The target was a helix-turn-helix domain protein from Cyanophyceae.

Target sequence: MMSSVTDSNSSSIKQRFGKAVRRRRRELDLSQEYLAELAGLHRTYISNLERGMINPTLENMERLAQGLEISLTRLFVEYGVEGEDK

Starting nanobody, numbered sequentially rather than by an antibody scheme: QVQLVESGGGLVQAGASLRLSCAASGSIDDSAINIFGWYRQAPGKQRELVAAIIDQWGLANYADSVKGRFTISRDRAKNMVYLQMNSLKPEDTAVYYCNFREFSDSGVRKSWGQGTQVTVSS

The two are predicted to dock like this:
């Protein structure tokens, strides 16, 4: 189902976190499979997480940040859903 | 809405220490991911992140230029955020801003303090 009537595109925090992970991964030119290897997670987990379908545990968030060579704090602040720091 | 008020800035000599304080007030959603941070802006430069801490877990990160010299900390009982600045250098001269971000399903709420000047003379 695609809701064409939703114009306020408010993303859930899971969706925004998933987009942040994808953005950082692409900056590092990593495949999902390689990020999964670095983080000790399955590629399918990375794929679902990036699509906003996973509510990750703190431990898995830290594993992702480690694999992305960034602190979890910076991942939230610099790769969050807001494109501007105002 | 969360209000932030910085204090503790001043003029010091290179090598000195200074502690900045940020008093937070207002409603904070404890079910959200809350991040407090310190940013700084020197004349003619873009504002840069100095340090940040995720309130829920006390996880901190620092800019490379301040690692080992600066420490961010959180006192939840007093609703304070601190930046301990040791071994200050002239290049640390800037206006320092406290920042709050709250990440929830509703979006991101942000607050900024007014800034406090730190000047480090050589």
């Amino acid at each position: 189902m695609m809701s064409s009537v939703t114009d306020s595109n408010s993303s859930s925090i899971k969706q925004r976190f998933g987009k942040a992970v994808r953005r950082r991964r692409r900056e590092l030119d990593l495949s999902q499979e390689y990020l999964a290897e670095l983080a000790g997670l399955h590629r399918t987990y990375i794929s679902n997480l990036e699509r906003g379908m996973i509510n990750p545990t703190l431990e898995n968030m830290e594993r992702l940040a480690q694999g992305l060579e960034i602190s979890l704090t910076r991942l939230f602040v610099e790769y969050g859903v807001e494109g501007e720091d105002k | 809405q969360v209000q932030l008020v910085e204090s503790g800035g001043g003029l010091v000599q290179a090598g000195a220490s200074l502690r900045l304080s940020c008093a937070a007030s207002g409603s904070i959603d404890d079910s959200a991911i809350n991040i407090f941070g310190w940013y700084r802006q020197a004349p003619g430069k873009q504002r840069e992140l100095v340090a940040a801490i995720i309130d829920q877990w006390g996880l901190a990160n620092y800019a490379d230029s301040v690692k080992g010299r600066f420490t961010i900390s959180r006192d939840r009982a007093k609703n304070m955020v601190y930046l301990q600045m040791n071994s200050l250098k002239p290049e640390d001269t800037a206006v320092y801003y406290c920042n709050f971000r709250e990440f929830s399903d509703s979006g991101v709420r942000k607050s900024w303090g007014q800034g406090t000047q730190v000047t480090v003379s050589s």

All structures and changes in binding were computed predictions, with nothing measured at the bench.

## Mutant 1: K110E

K110E reversed the charge of a CDR3 lysine that lay against target E82 and formed a salt bridge with it. Predicted affinity decreased, and the starting design remained the running best. The mutant could not be placed reliably on the target, but a glutamate would plausibly be repelled by this acidic stretch.

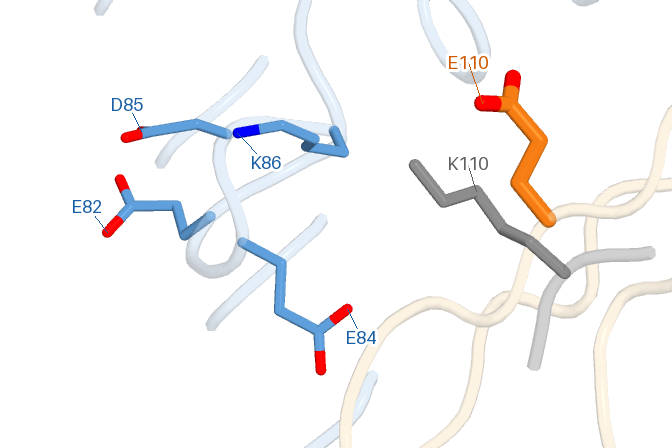
K110E, with the old side chain in gray, the new one in orange and target E82, E84, D85 and K86 in blue. Dashes in these pictures mark polar contacts in a single prediction; a bond that most other predictions lack is treated as absent in the text.

## Mutant 2: D105E

In CDR3, D105 touched target S12 and hydrogen-bonded to the backbone of target I13. D105E, which added one methylene, was predicted to weaken binding greatly and was dropped. No dependable binding geometry emerged. Since the charge was unchanged, the backbone hydrogen bond probably depended on aspartate's shorter reach.

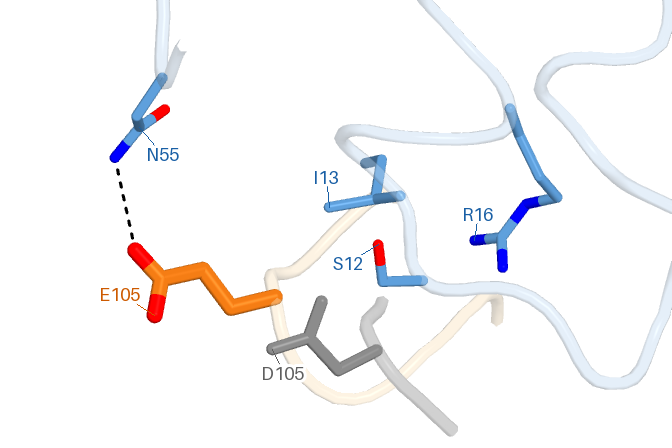
D105E beside target S12, I13, R16 and N55.

## Mutant 3: I33T

I33T put threonine in place of a CDR1 isoleucine that rested on target F76. By the model, this mutant was far less likely to bind, so isoleucine stayed. The new contacts were uncertain, though a smaller side chain bearing a hydroxyl would be expected to cover an aromatic ring poorly.

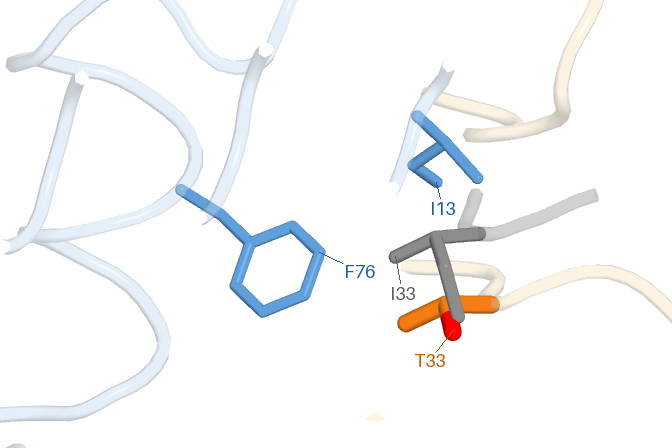
I33T with target I13 and F76.

## Mutant 4: K110H

K110H replaced the CDR3 lysine paired with target E82 by a mostly neutral histidine. Predicted affinity was about the same, and the edit was not kept. H110 made no persistent contact, and binder G107 lost its backbone hydrogen bond to target R16. The salt bridge therefore seemed dispensable, suggesting that K110E had suffered mainly from its added negative charge.

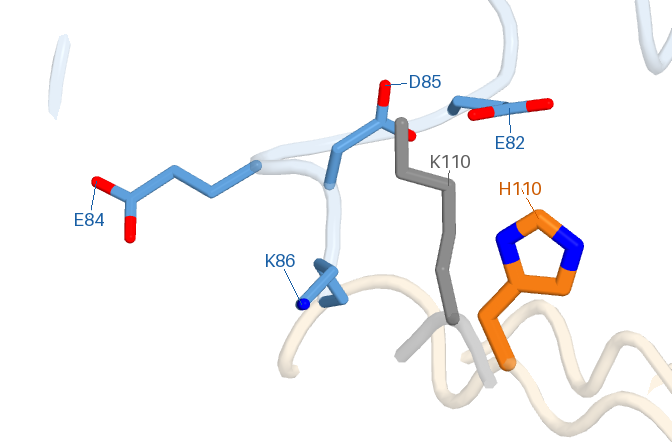
K110H and target E82, E84, D85 and K86.

## Mutant 5: D105H

D105H introduced an imidazole ring where the CDR3 aspartate met target S12 and the backbone of I13. The mutant underperformed the running best in silico and was set aside, with its position on the target unresolved. Together with D105E, this suggested a site suited to a short hydrogen-bond acceptor.

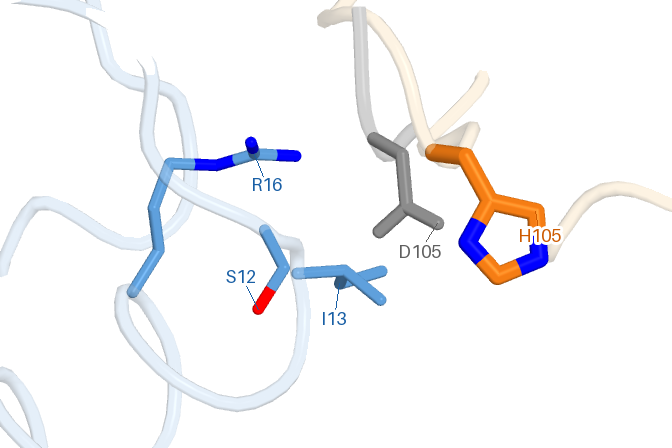
D105H alongside target S12, I13 and R16.

## Mutant 6: L59A

L59A shortened a CDR2 leucine whose backbone hydrogen-bonded to target T73. The edit was predicted to weaken binding and was discarded. The modelled complex was too uncertain to show why. Alanine can make the same backbone bond, so the larger side chain may have helped to position or shield it.

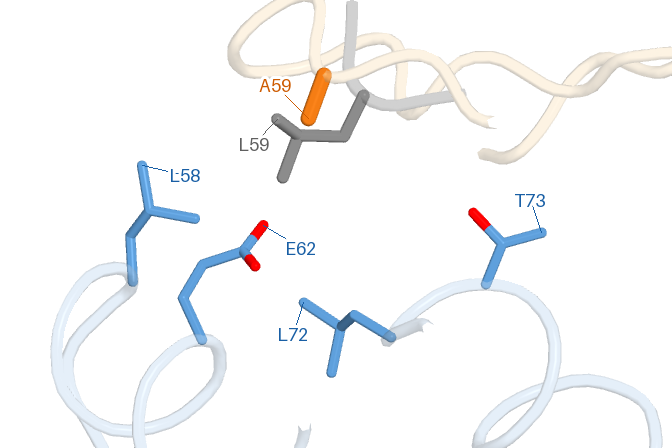
L59A with target L58, E62, L72 and T73.

## Mutant 7: G107D

G107D added an acidic side chain to a CDR3 glycine that made a backbone hydrogen bond to target R16. Predicted affinity decreased despite the opportunity for charge pairing, and glycine was retained. No reliable arrangement was found for the mutant. The loop may have needed glycine's backbone freedom or its small size.

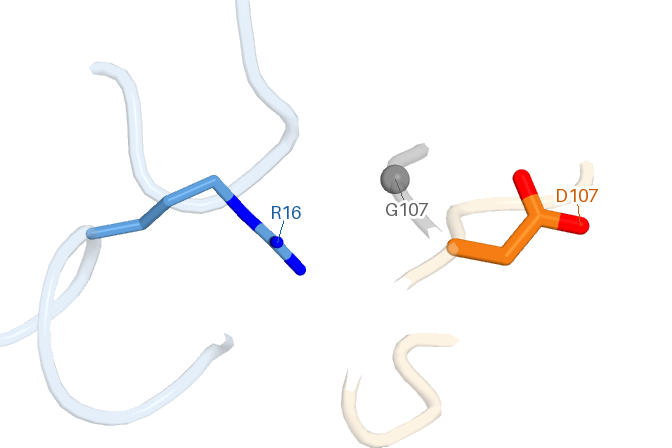
G107D next to target R16.

## Mutant 8: R101M

R101M exchanged a CDR3 arginine, which lay on target V77 and formed a salt bridge with target D85, for methionine. The mutant outperformed the starting design in silico and became the running best.

M101 kept the V77 contact without the salt bridge. Binder N61 gained a hydrogen bond to target R74 and binder F103 reached target G80, while binder G107 and V108 lost their respective contacts with target R16 and E82. An uncharged side chain probably suited the nonpolar surface at V77 well enough to offset these losses.

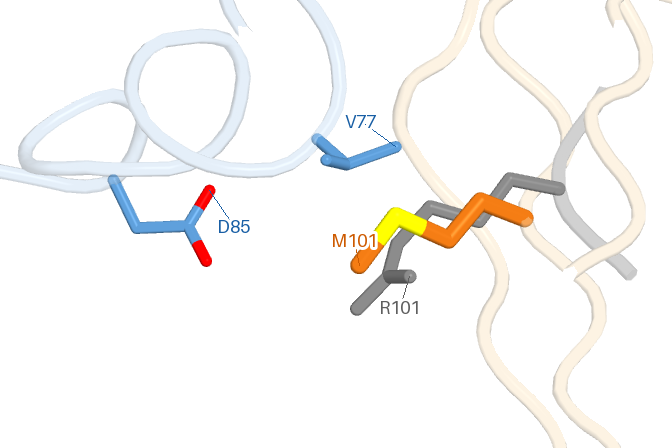
R101M with target V77 and D85.

## Mutant 9: I33V

I33V removed one carbon from the CDR1 isoleucine, which in the running best touched both target I13 and F76. The mutant was about as likely to bind, by the model, and was not adopted. Valine preserved both contacts. Because valine and threonine are similar in shape, polarity was the likelier problem with I33T, although that edit was made before R101M.

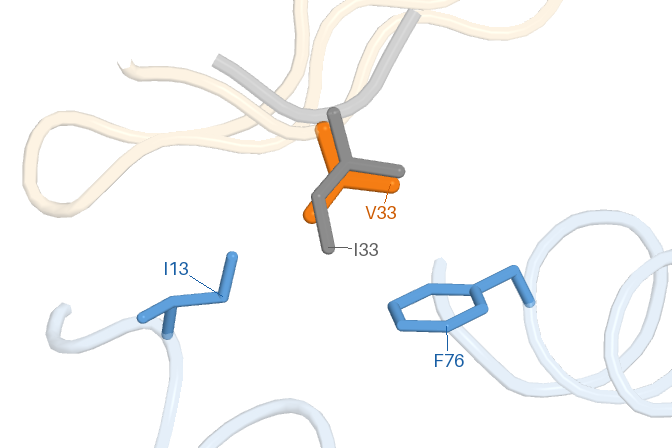
I33V beside target I13 and F76.

## Mutant 10: I54L

I54L moved the branch point of a CDR2 side chain that sat against target L72 and T73. Predicted affinity hardly changed, and I54 stayed. Leucine touched the same residues, suggesting that this site accepted either aliphatic shape.

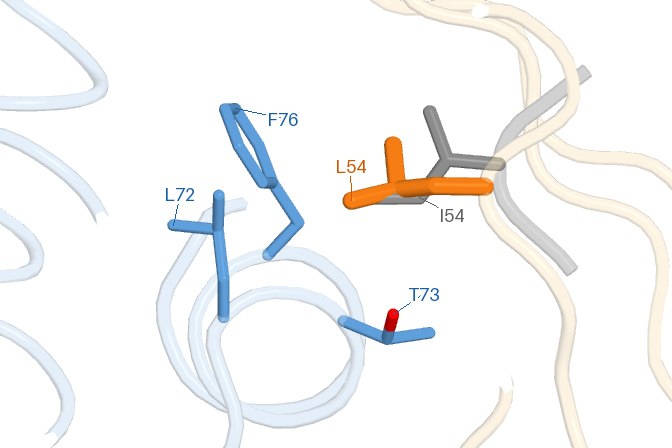
I54L and target L72, T73 and F76.

## Mutant 11: M101L

M101L placed leucine at the CDR3 position where methionine contacted target V77. The edit was predicted to strengthen binding and was carried forward. L101 touched target V81 as well as V77. Elsewhere, binder V108 settled against target R16, while binder S104 lost its backbone hydrogen bond to that arginine. The branched, less flexible leucine may have fitted the valine patch more snugly, extending the benefit of a nonpolar residue here.

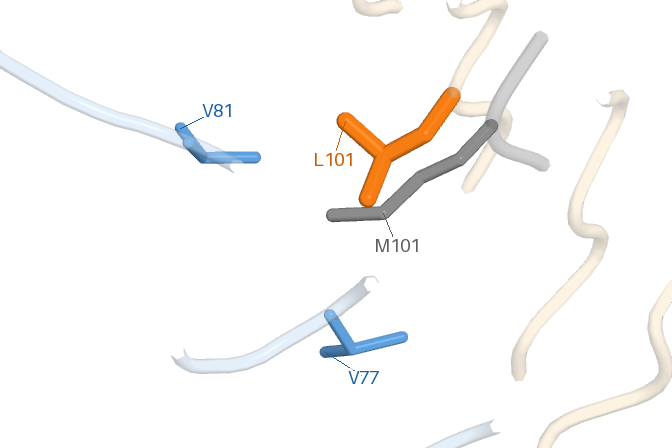
M101L with target V77 and V81.

## Mutant 12: N61G

N61G removed a CDR2 side chain that hydrogen-bonded to target S71 and R74 and pressed against T73 and R74. Predicted affinity increased, making this mutant the running best.

G61 only grazed those residues, but the framework gained contacts: binder L49 met target V77 and E78, and binder D64 formed a salt bridge with target R74. For all its hydrogen bonds, asparagine may have kept the framework from seating closely on the target helix.

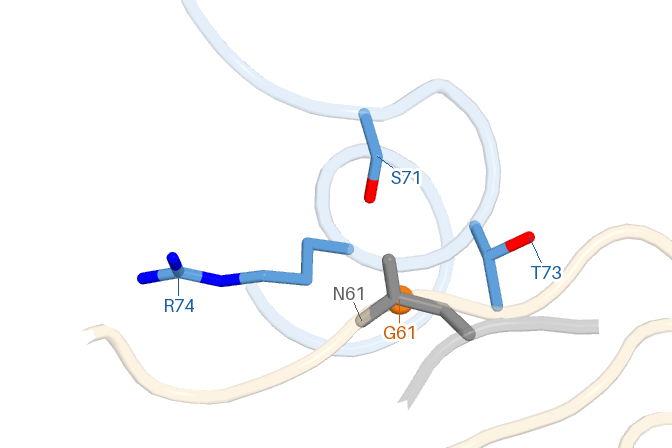
N61G alongside target S71, T73 and R74.

## Mutant 13: A60P

A60P substituted proline for a CDR2 alanine that had only glancing contact with target S71 and T73. The mutant was more likely to bind, by the model, and P60 joined L101 and G61 in the running best. Proline touched the same residues just as lightly, so contacts did not explain the gain. Its ring may have held the backbone in a shape suited to binding.

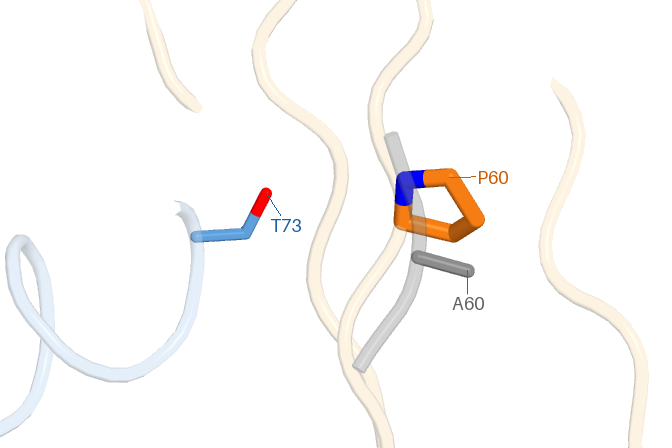
A60P near target T73.

## Mutant 14: S106G

S106G stripped the side chain from a CDR3 serine that just brushed target S10. In silico, the mutant was level with the running best, and serine was kept. Glycine made a similarly faint contact with target N9, consistent with a peripheral position that contributed little.

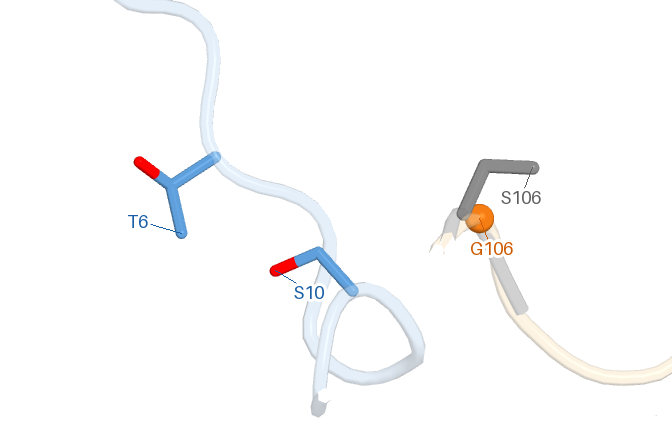
S106G with target T6 and S10.

## Mutant 15: G61N

G61N restored asparagine, now next to P60, where the CDR2 glycine skimmed target S71, T73 and R74. Predicted affinity decreased sharply, and G61 remained.

Asparagine recovered its hydrogen bonds to target S71 and R74. However, binder L49 came away from target V77 and E78, and binder Y62 lost a backbone hydrogen bond to target R74. This supported the inference that asparagine's own contacts came at the expense of more useful ones nearby. The neighboring proline may also have left the loop less able to adjust.

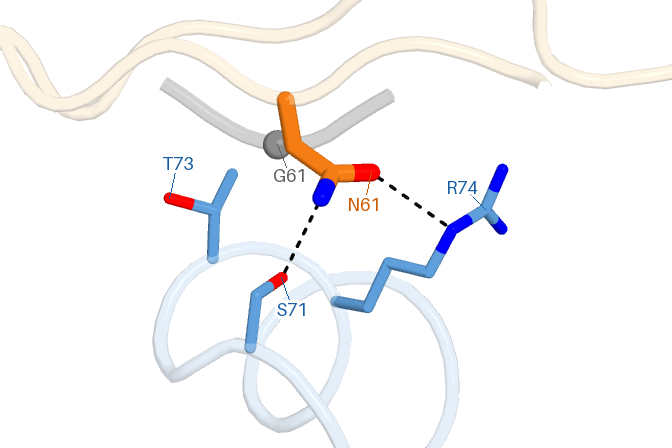
G61N and target S71, T73 and R74.

## Mutant 16: L59I

L59I swapped the CDR2 leucine, hydrogen-bonded through its backbone to target T73, for its isomer. The edit was predicted to leave binding essentially unchanged and was not taken forward. The backbone bond persisted, and binder L49 gained a contact with target R74. An aliphatic residue of the same size apparently gave similar support.

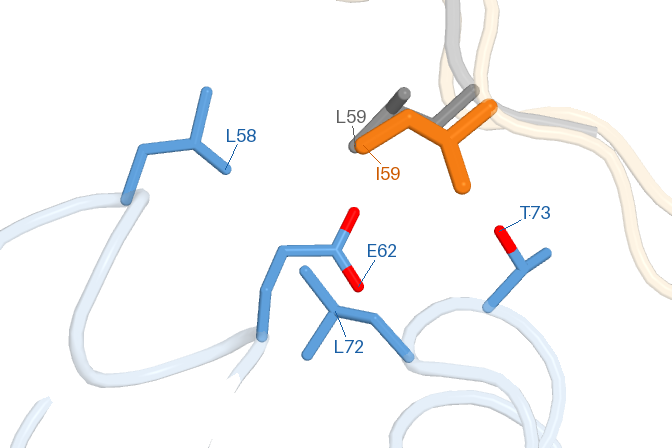
L59I beside target L58, E62, L72 and T73.

## Mutant 17: L59Y

L59Y brought an aromatic ring to the same CDR2 position, where leucine's backbone bonded to target T73. This mutant underperformed in silico, leaving the running best unchanged. Tyrosine kept the bond and added contacts with target L58 and L72, so the contacts alone did not account for the decline. Its bulk or hydroxyl may have carried a cost. Across alanine, isoleucine and tyrosine, the pattern suggested a preference for a medium-sized aliphatic side chain.

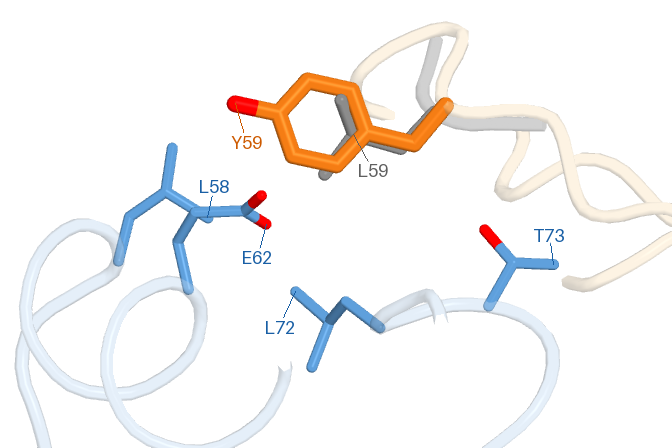
L59Y with target L58, E62, L72 and T73.

## The final design and what the predictions favored

The overall best design was A60P/N61G/R101L. It was far more likely to bind than the starting nanobody, by the model, and its interface was predicted with confidence.

Final sequence: QVQLVESGGGLVQAGASLRLSCAASGSIDDSAINIFGWYRQAPGKQRELVAAIIDQWGLPGYADSVKGRFTISRDRAKNMVYLQMNSLKPEDTAVYYCNFLEFSDSGVRKSWGQGTQVTVSS

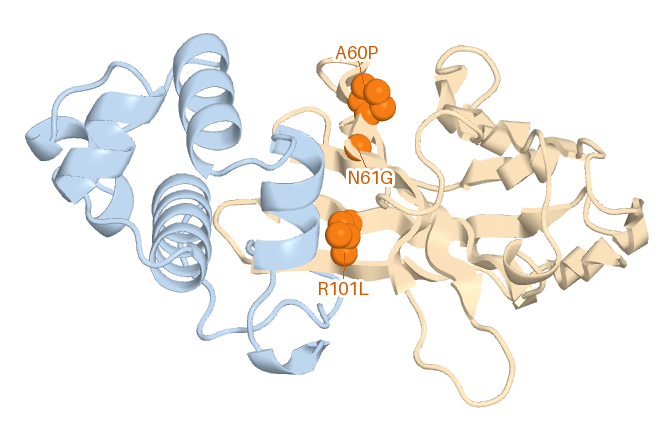
The final complex, with the target in pale blue, the binder in pale orange and the side chains that differ from the start as orange spheres.

The predictions favored nonpolar cover for the target surface around T73, F76 and V77, supplied by binder I33, I35, I54, L101 and F103. Position 101 did best with leucine, followed by methionine and then arginine. Position 33 accepted isoleucine or valine, and position 54 isoleucine or leucine. Binder I35 and F103 were never varied, nor was W57, which lay against target L58 and M61.

In CDR2, the favored combination was leucine or isoleucine at 59, proline at 60 and glycine at 61. In the final design, the backbones of binder L59 and Y62 bonded to target T73 and R74 respectively, binder L49 covered target V77 and E78, and binder D64 paired with target R74. Binder K67 placed a like charge near that arginine, a possible liability that went untested.

In CDR3, the predictions favored aspartate at 105, against the backbone of target I13, and glycine at 107, while tolerating glycine at 106 and histidine at 110. They argued against threonine at 33, alanine or tyrosine at 59, asparagine at 61, glutamate or histidine at 105, and an acidic residue at 107 or 110. Overall, nonpolar fit and room for CDR2 and the framework to seat appeared to matter more to predicted affinity than preserving every salt bridge and hydrogen bond.